The target was a BLUF domain-containing protein from Erythrobacter, possibly a single domain of it: MAFTNPVMLQVIYSSKAASQIGPGDVFRIIQQSARNNGKAGLTGFLIYQNGRFFQVLEGEKPPIDDVMRRVERDPRHSAITIISRREIDERAFPAWRMKRLCTQEVPGPLREIAPELEMAPPPIRSAATRFLAALQD

The starting design was a 66-residue minibinder: MSKKDARDMYEAVMEIIELDKEEGQVEIQKGQYKWAYNLLKKYDEENPGESKKVEEAIKKLEEALQ

Structure prediction before any mutation:
Amino acid sequence: MAFTNPVMLQVIYSSKAASQIGPGDVFRIIQQSARNNGKAGLTGFLIYQNGRFFQVLEGEKPPIDDVMRRVERDPRHSAITIISRREIDERAFPAWRMKRLCTQEVPGPLREIAPELEMAPPPIRSAATRFLAALQD
Amino acid sequence: MSKKDARDMYEAVMEIIELDKEEGQVEIQKGQYKWAYNLLKKYDEENPGESKKVEEAIKKLEEALQ
């Protein structure tokens, strides 16, 4: 019996692909993430570029906590950084059951990499912009 | 891209496109398909005739990108 609505969370995190993995491993990580997150009712997106992952997850707290535990234990990821974790009233990307943005090796501005994110809420655009700018260093 | 990377990628491509079709998500995933296509296409050009499975995955990606 449920007495209250579950908390809706939005998590933004980045991570580094393990040094031993190649593009095929990356593609499979992304595919497995998309399958698992979709089954758990999560929405959001993932950017992969130059050995780094950036992900926005939206959904109920229990599934988000499960995903974060799996990421932290996955040897194919390292240097996990939680950029933001907050409660939200509504999903920013309700139709994206994990949109996957895999980009070229050379970094570029957000509008060239992910033009569909130009309409994203400012905190998300800012975090993605910082992530992409950091890859240029 | 290594031969192992190409194998991992063509296997994952075949699986993810099927999943995306079942979930009605193909249109929003064309960026990922293009990335995979470019990598596999380059591998195939550098290793002509090496893998029928790479060729099959490229064709599958072309169909999904239409």

The site combined a target helix, carrying P23, F27, R28, Q31 and R35, with a loop and strand running from A95 through R100 to C102. It offered both nonpolar surface and positive charge, and the binder met it with two helices. All structures and binding changes here came from computer prediction, not from the lab. Each trial altered the working design, meaning the best so far.

The first trial was L19D, in the binder's first helix, where leucine lay against the target's R35. With this swap, the binder was predicted to bind as before. The aspartate only grazed the target's Q31 and formed no salt bridge with R35, so its charge apparently went unused. The working design stayed unchanged.

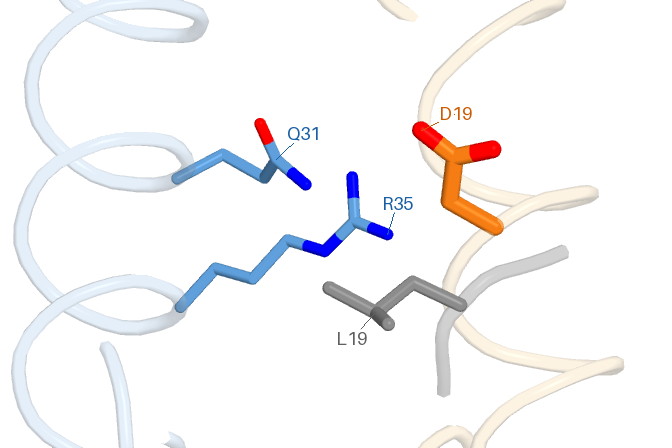
L19D near the target's Q31 and R35, with the old side chain gray, the new one orange and target residues blue. The close-ups each come from a single predicted structure, whose polar contacts are dashed; the discussion ignores those that don't recur across predictions.

Next came I28E, in the second helix, where isoleucine touched the target's W96 and K99 and made a backbone hydrogen bond to K99. Versus the working design, this variant was the stronger binder in the prediction. The glutamate hydrogen-bonded to the backbone of the target's R97, and an acid probably suited that basic stretch. The swap was kept.

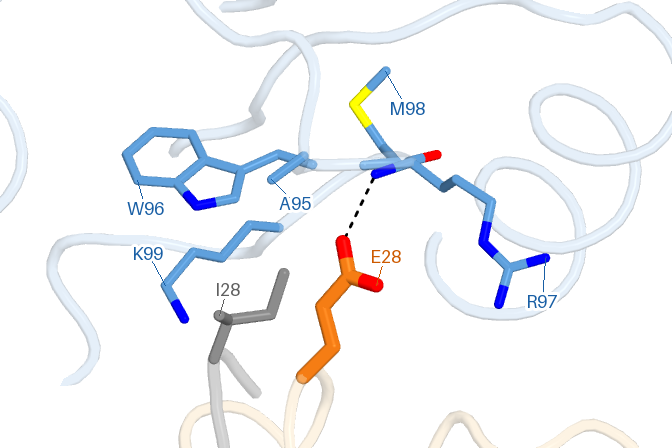
I28E beside target residues A95 to K99.

The third trial paired E23K with N38H. The binder's E23 had a salt bridge with the target's R35, while N38 had no stable contact. The binder bearing both was predicted to stick less well. Neither new residue held on to the target. Reversing a charge beside arginine was the likelier cause, though the swaps were not separated. Both were dropped.

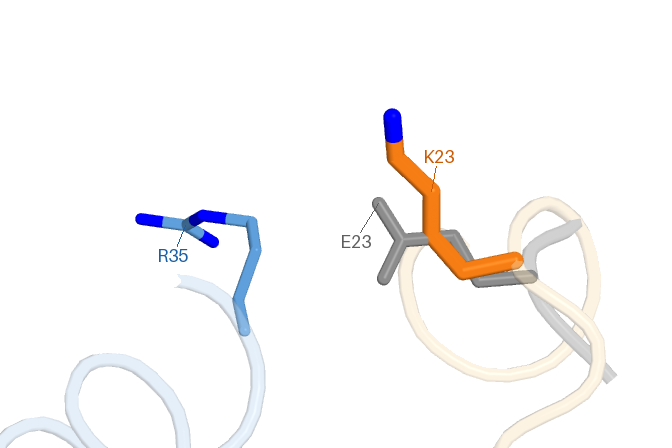
E23K near the target's R35.

I16Q replaced a first-helix isoleucine that rested on the target's F27, R28 and Q31. Introducing it left modelled binding steady. Glutamine kept those neighbours and hydrogen-bonded to the target's R35, but the binder's E23 lost its salt bridge there, perhaps cancelling the gain. Isoleucine stayed.

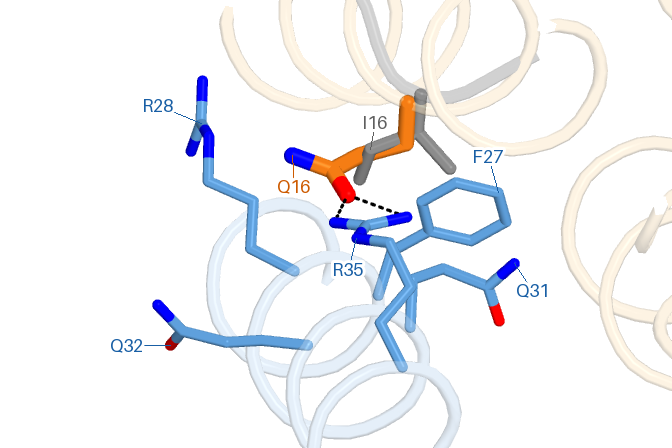
I16Q with the target's F27, R28, Q31, Q32 and R35.

L39M changed a binder leucine that only brushed the target's P23. After the swap, the binder was expected to bind as readily as before. Methionine reached far enough to settle against the proline, but this extra contact seemed to matter little, and it was not kept.

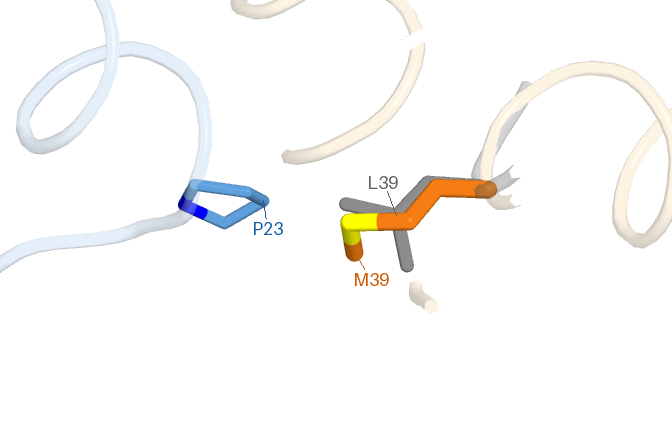
L39M beside the target's P23.

E28Y and A36D were tried together in the second helix, where E28 bonded to the target's R97 backbone and A36 sat against its F27. Versus the working design, this variant was computed to be a far weaker binder. The binder shifted, tyrosine lay on the target's A95 and W96, and aspartate scarcely reached F27. Losing the glutamate or putting a charge beside an aromatic ring could each have hurt. Both were discarded.

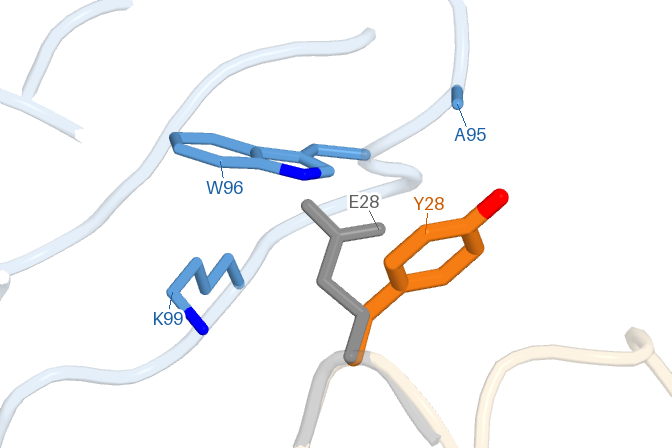
E28Y with the target's A95, W96 and K99, the old binder laid onto the new pose.

E28L then exchanged that same glutamate, with its bond to the R97 backbone, on its own. The binder bearing it was predicted to stick less well than the working design. Leucine touched the target's W96 and K99, as isoleucine had, which suggested that nonpolar contact here was worth less than glutamate's charge and hydrogen bonding. E28 stayed.

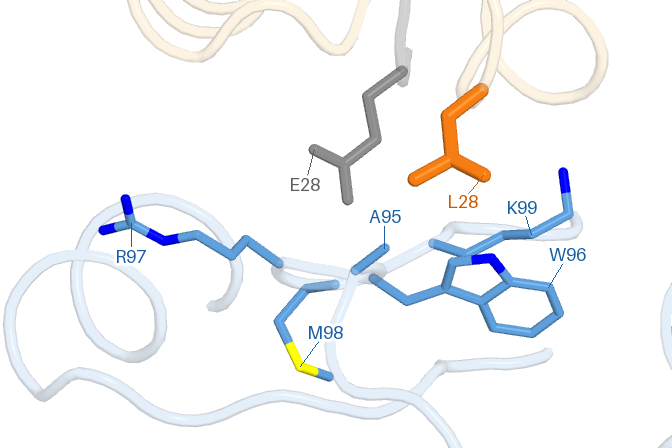
E28L beside target residues A95 to K99.

I16Y returned to the isoleucine lying on the target's F27, R28 and Q31. Introducing it gave tighter modelled binding. Tyrosine kept those contacts, extended to the target's R35 and hydrogen-bonded to its Q32. Since glutamine had also added a hydrogen bond, without benefit, the broad ring probably mattered. Y16 joined the working design.

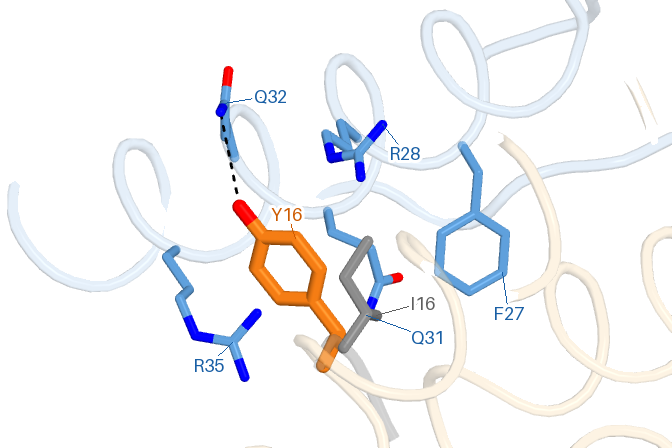
I16Y with the target's F27, R28, Q31, Q32 and R35.

D20N removed the charge from a first-helix aspartate that hydrogen-bonded to the target's Q31. Predicted binding remained about the same. Asparagine made that bond too, so the charge seemed dispensable at this stage. D20 was retained.

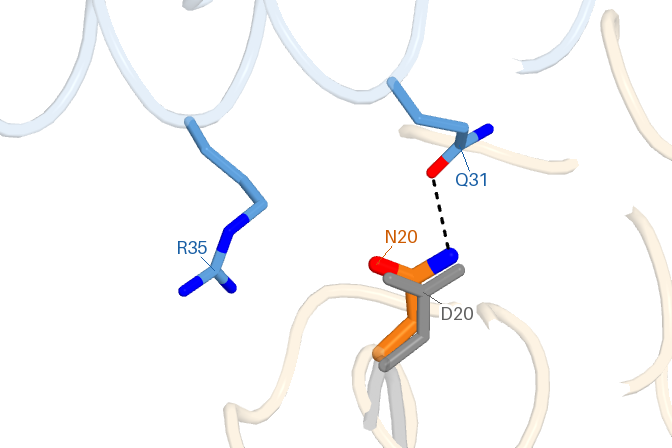
D20N near the target's Q31 and R35.

The tenth trial combined L19K and Q32L. The binder's L19 touched the target's R35, and its Q32, in the second helix, lay against F27, I30 and R100, hydrogen-bonding to R100 and the F27 backbone. Versus the working design, the variant was predicted to be an equally good binder. Lysine still touched R35, while leucine gave up the hydrogen bonds and added the target's Q31 and C102. Gains and losses may have balanced. Neither swap was carried forward.

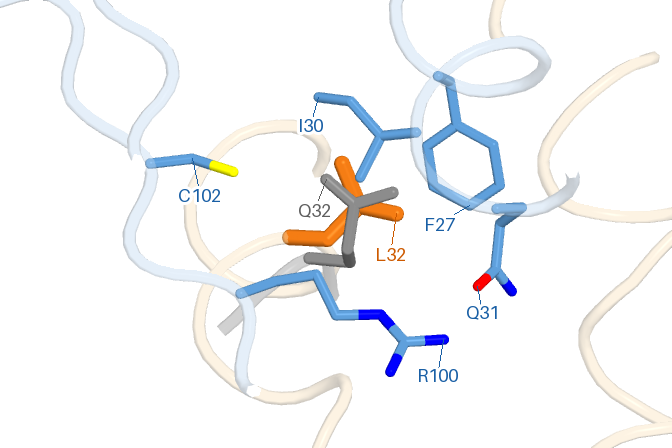
Q32L among the target's F27, I30, Q31, R100 and C102.

M9I and Q32M changed that same glutamine and a first-helix methionine covering the target's P23, G24 and F27. The binder bearing both was expected to stick less well. Isoleucine kept the old partners, and M32 met F27, I30 and C102, but the binder moved and its E15 lost a salt bridge to the target's R28. Neither swap could be blamed alone, and both were dropped.

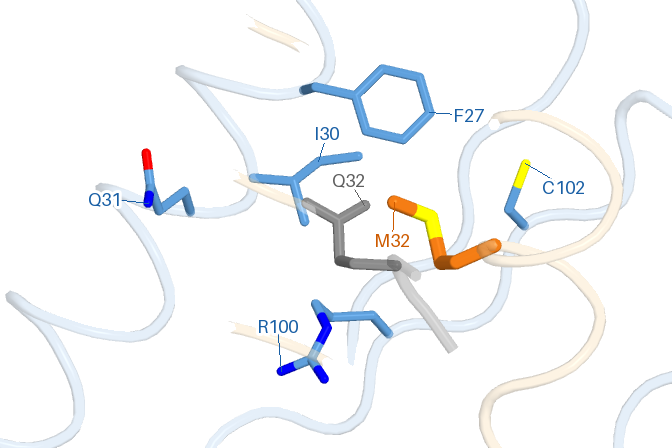
Q32M among the target's F27, I30, Q31, R100 and C102.

Y33L replaced a second-helix tyrosine resting on the target's F27. Introducing it loosened modelled binding. Leucine still touched F27, but the binder's Y16, L19 and D20 each lost a contact. The tyrosine may have both paired with the target's ring and supported the first helix, and it stayed.

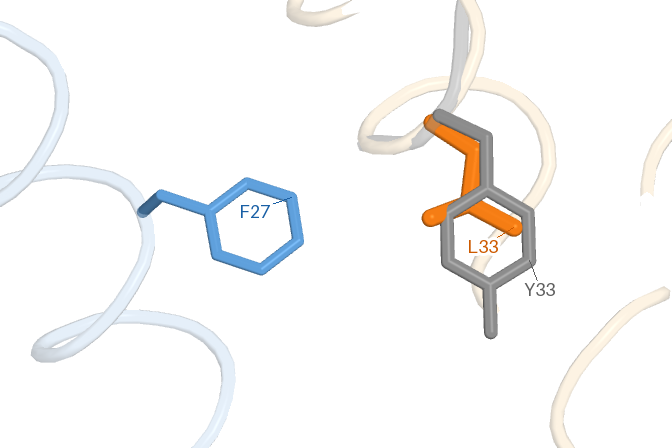
Y33L beside the target's F27.

M9R put a charge in place of the methionine on the target's P23, G24 and F27. With it, the binder was predicted to bind far less readily. No reliable bound arrangement emerged, so new contacts could not be read. Burying arginine against a nonpolar patch was plausibly too costly. M9 remained.

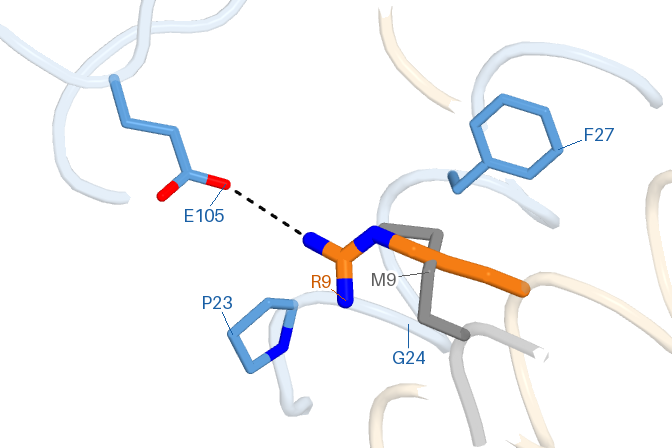
M9R with the target's P23, G24, F27 and E105.

Y33A shortened the tyrosine on the target's F27 to a methyl group. Versus the working design, this variant was the weaker binder in the prediction. Alanine made no lasting contact, and the binder's Y16 and D20 again lost contacts. Taken with Y33L, this pointed to a need for tyrosine's size or ring, so Y33 was retained.

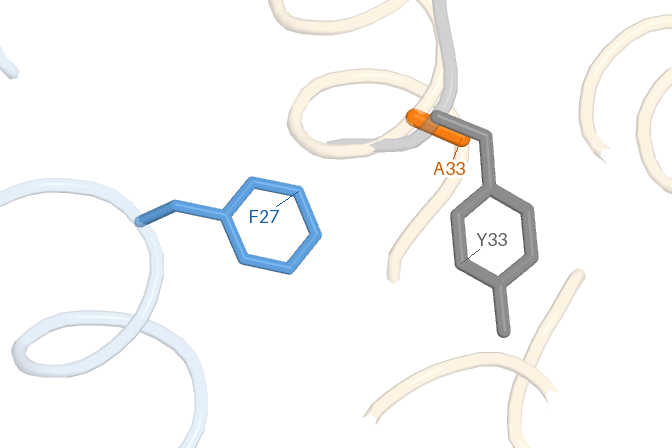
Y33A beside the target's F27.

Q29A was then paired with Q32L. The binder's Q29 touched the target's Q31, and its Q32 still bonded to R100 and the F27 backbone. The binder bearing both was predicted to stick better. Leucine nestled among the target's F27, I30, Q31 and C102, and alanine met R100, which gained a salt bridge from the binder's D20 and a hydrogen bond from its Q25. Q32L had brought no gain alongside L19K, so the room freed by alanine may have mattered, though neither swap was tested alone. Both were kept.

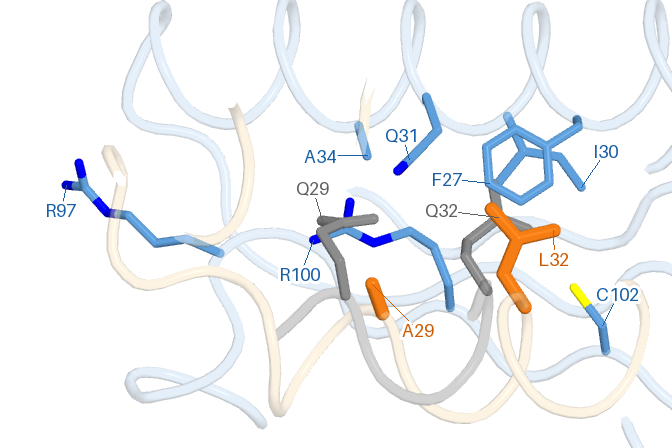
Q29A and Q32L with the target's F27, I30, Q31, A34, R97, R100 and C102.

L32Y enlarged the leucine lying among the target's F27, I30, Q31 and C102. Introducing it gave much looser modelled binding. Tyrosine kept those partners and hydrogen-bonded to R100, yet the binder's E28 lost its hold on W96 and the R97 backbone. The ring was probably too bulky for this recess, and L32 stayed.

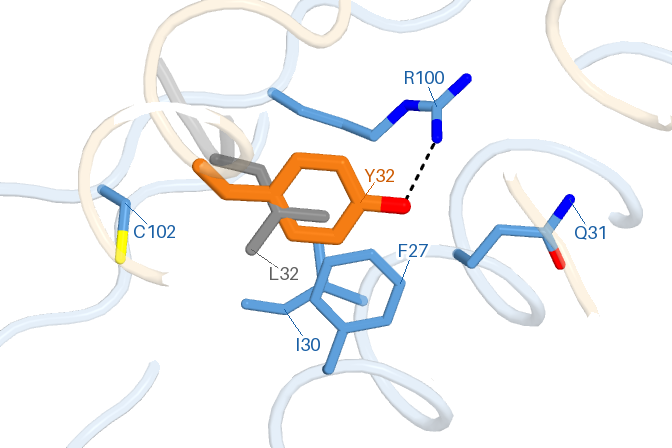
L32Y among the target's F27, I30, Q31, R100 and C102.

A29M lengthened the alanine next to the target's R100. With this swap, the binder was expected to bind less readily. Methionine lay on the target's Q31 and A34, and the binder's D20 and Q25 lost their bonds to R100. Those bonds had also been absent with Q29 in the previous working design, suggesting that long side chains crowded the arginine. A29 stayed.

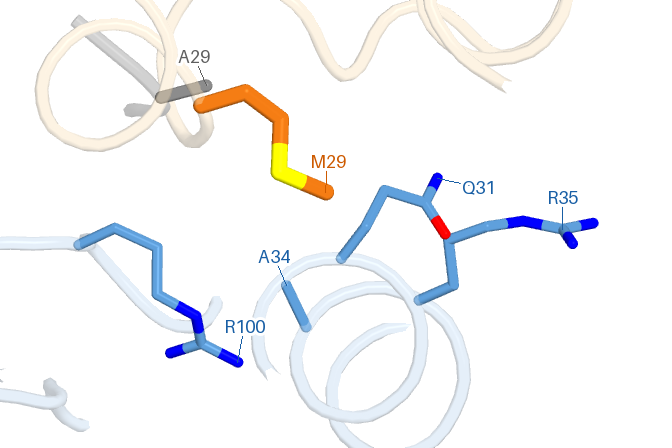
A29M with the target's Q31, A34, R35 and R100.

M9F and E11L altered the methionine on the target's P23, G24 and F27 and a first-helix glutamate that just skimmed its R28. Versus the working design, the variant was computed to be an equally good binder. Both new residues kept the old contacts, so the patch apparently tolerated another large nonpolar side chain. Neither was adopted.

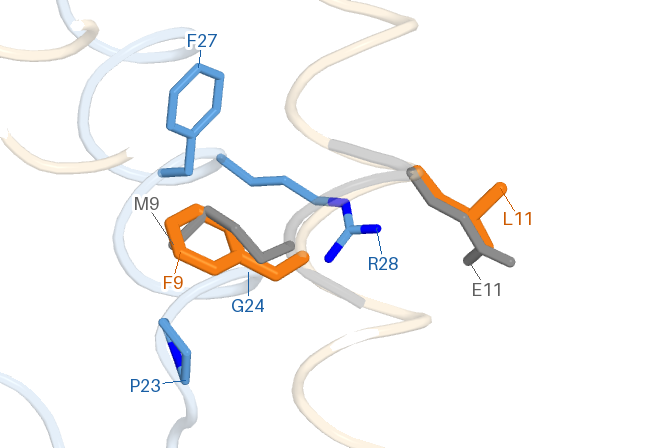
M9F and E11L with the target's P23, G24, F27 and R28.

The best design overall carried I16Y, I28E, Q29A and Q32L, and was predicted to bind far better than the start, with a confidently modelled interface: MSKKDARDMYEAVMEYIELDKEEGQVEEAKGLYKWAYNLLKKYDEENPGESKKVEEAIKKLEEALQ

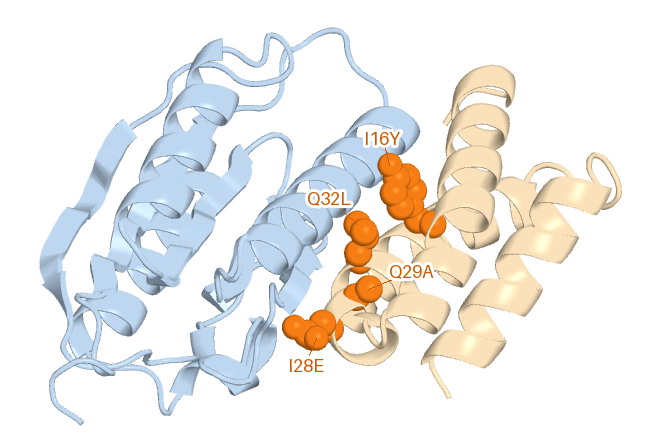
The final complex, with the target pale blue, the binder pale orange and the changed side chains as orange spheres.

For this target, the predictions favored nonpolar cover around F27, bordered by polar partners for the basic residues. On the binder, that meant a large nonpolar residue at 9, tyrosines at 16 and 33, and leucine at 32 together with a small alanine at 29. The binder's A12, V13 and A36 also met F27, and its W35 covered the target's P23, V26, Y48 and C102, though none was varied alone. At the border, glutamate was favored at 28, against the target's R97 to R100 backbone, while the binder's E15, D20 and E23 paired with the target's R28, R100 and R35.

The predictions argued against arginine at 9, nonpolar residues at 28, long side chains at 29, tyrosine at 32 and smaller residues at 33. A positive charge at 23 and an acid at 36 were also suspect, though each came with another swap. The changes tried at 11, 19, 20 and 39 made little apparent difference, and an added contact offered no predicted gain when it cost the neighbouring residues theirs.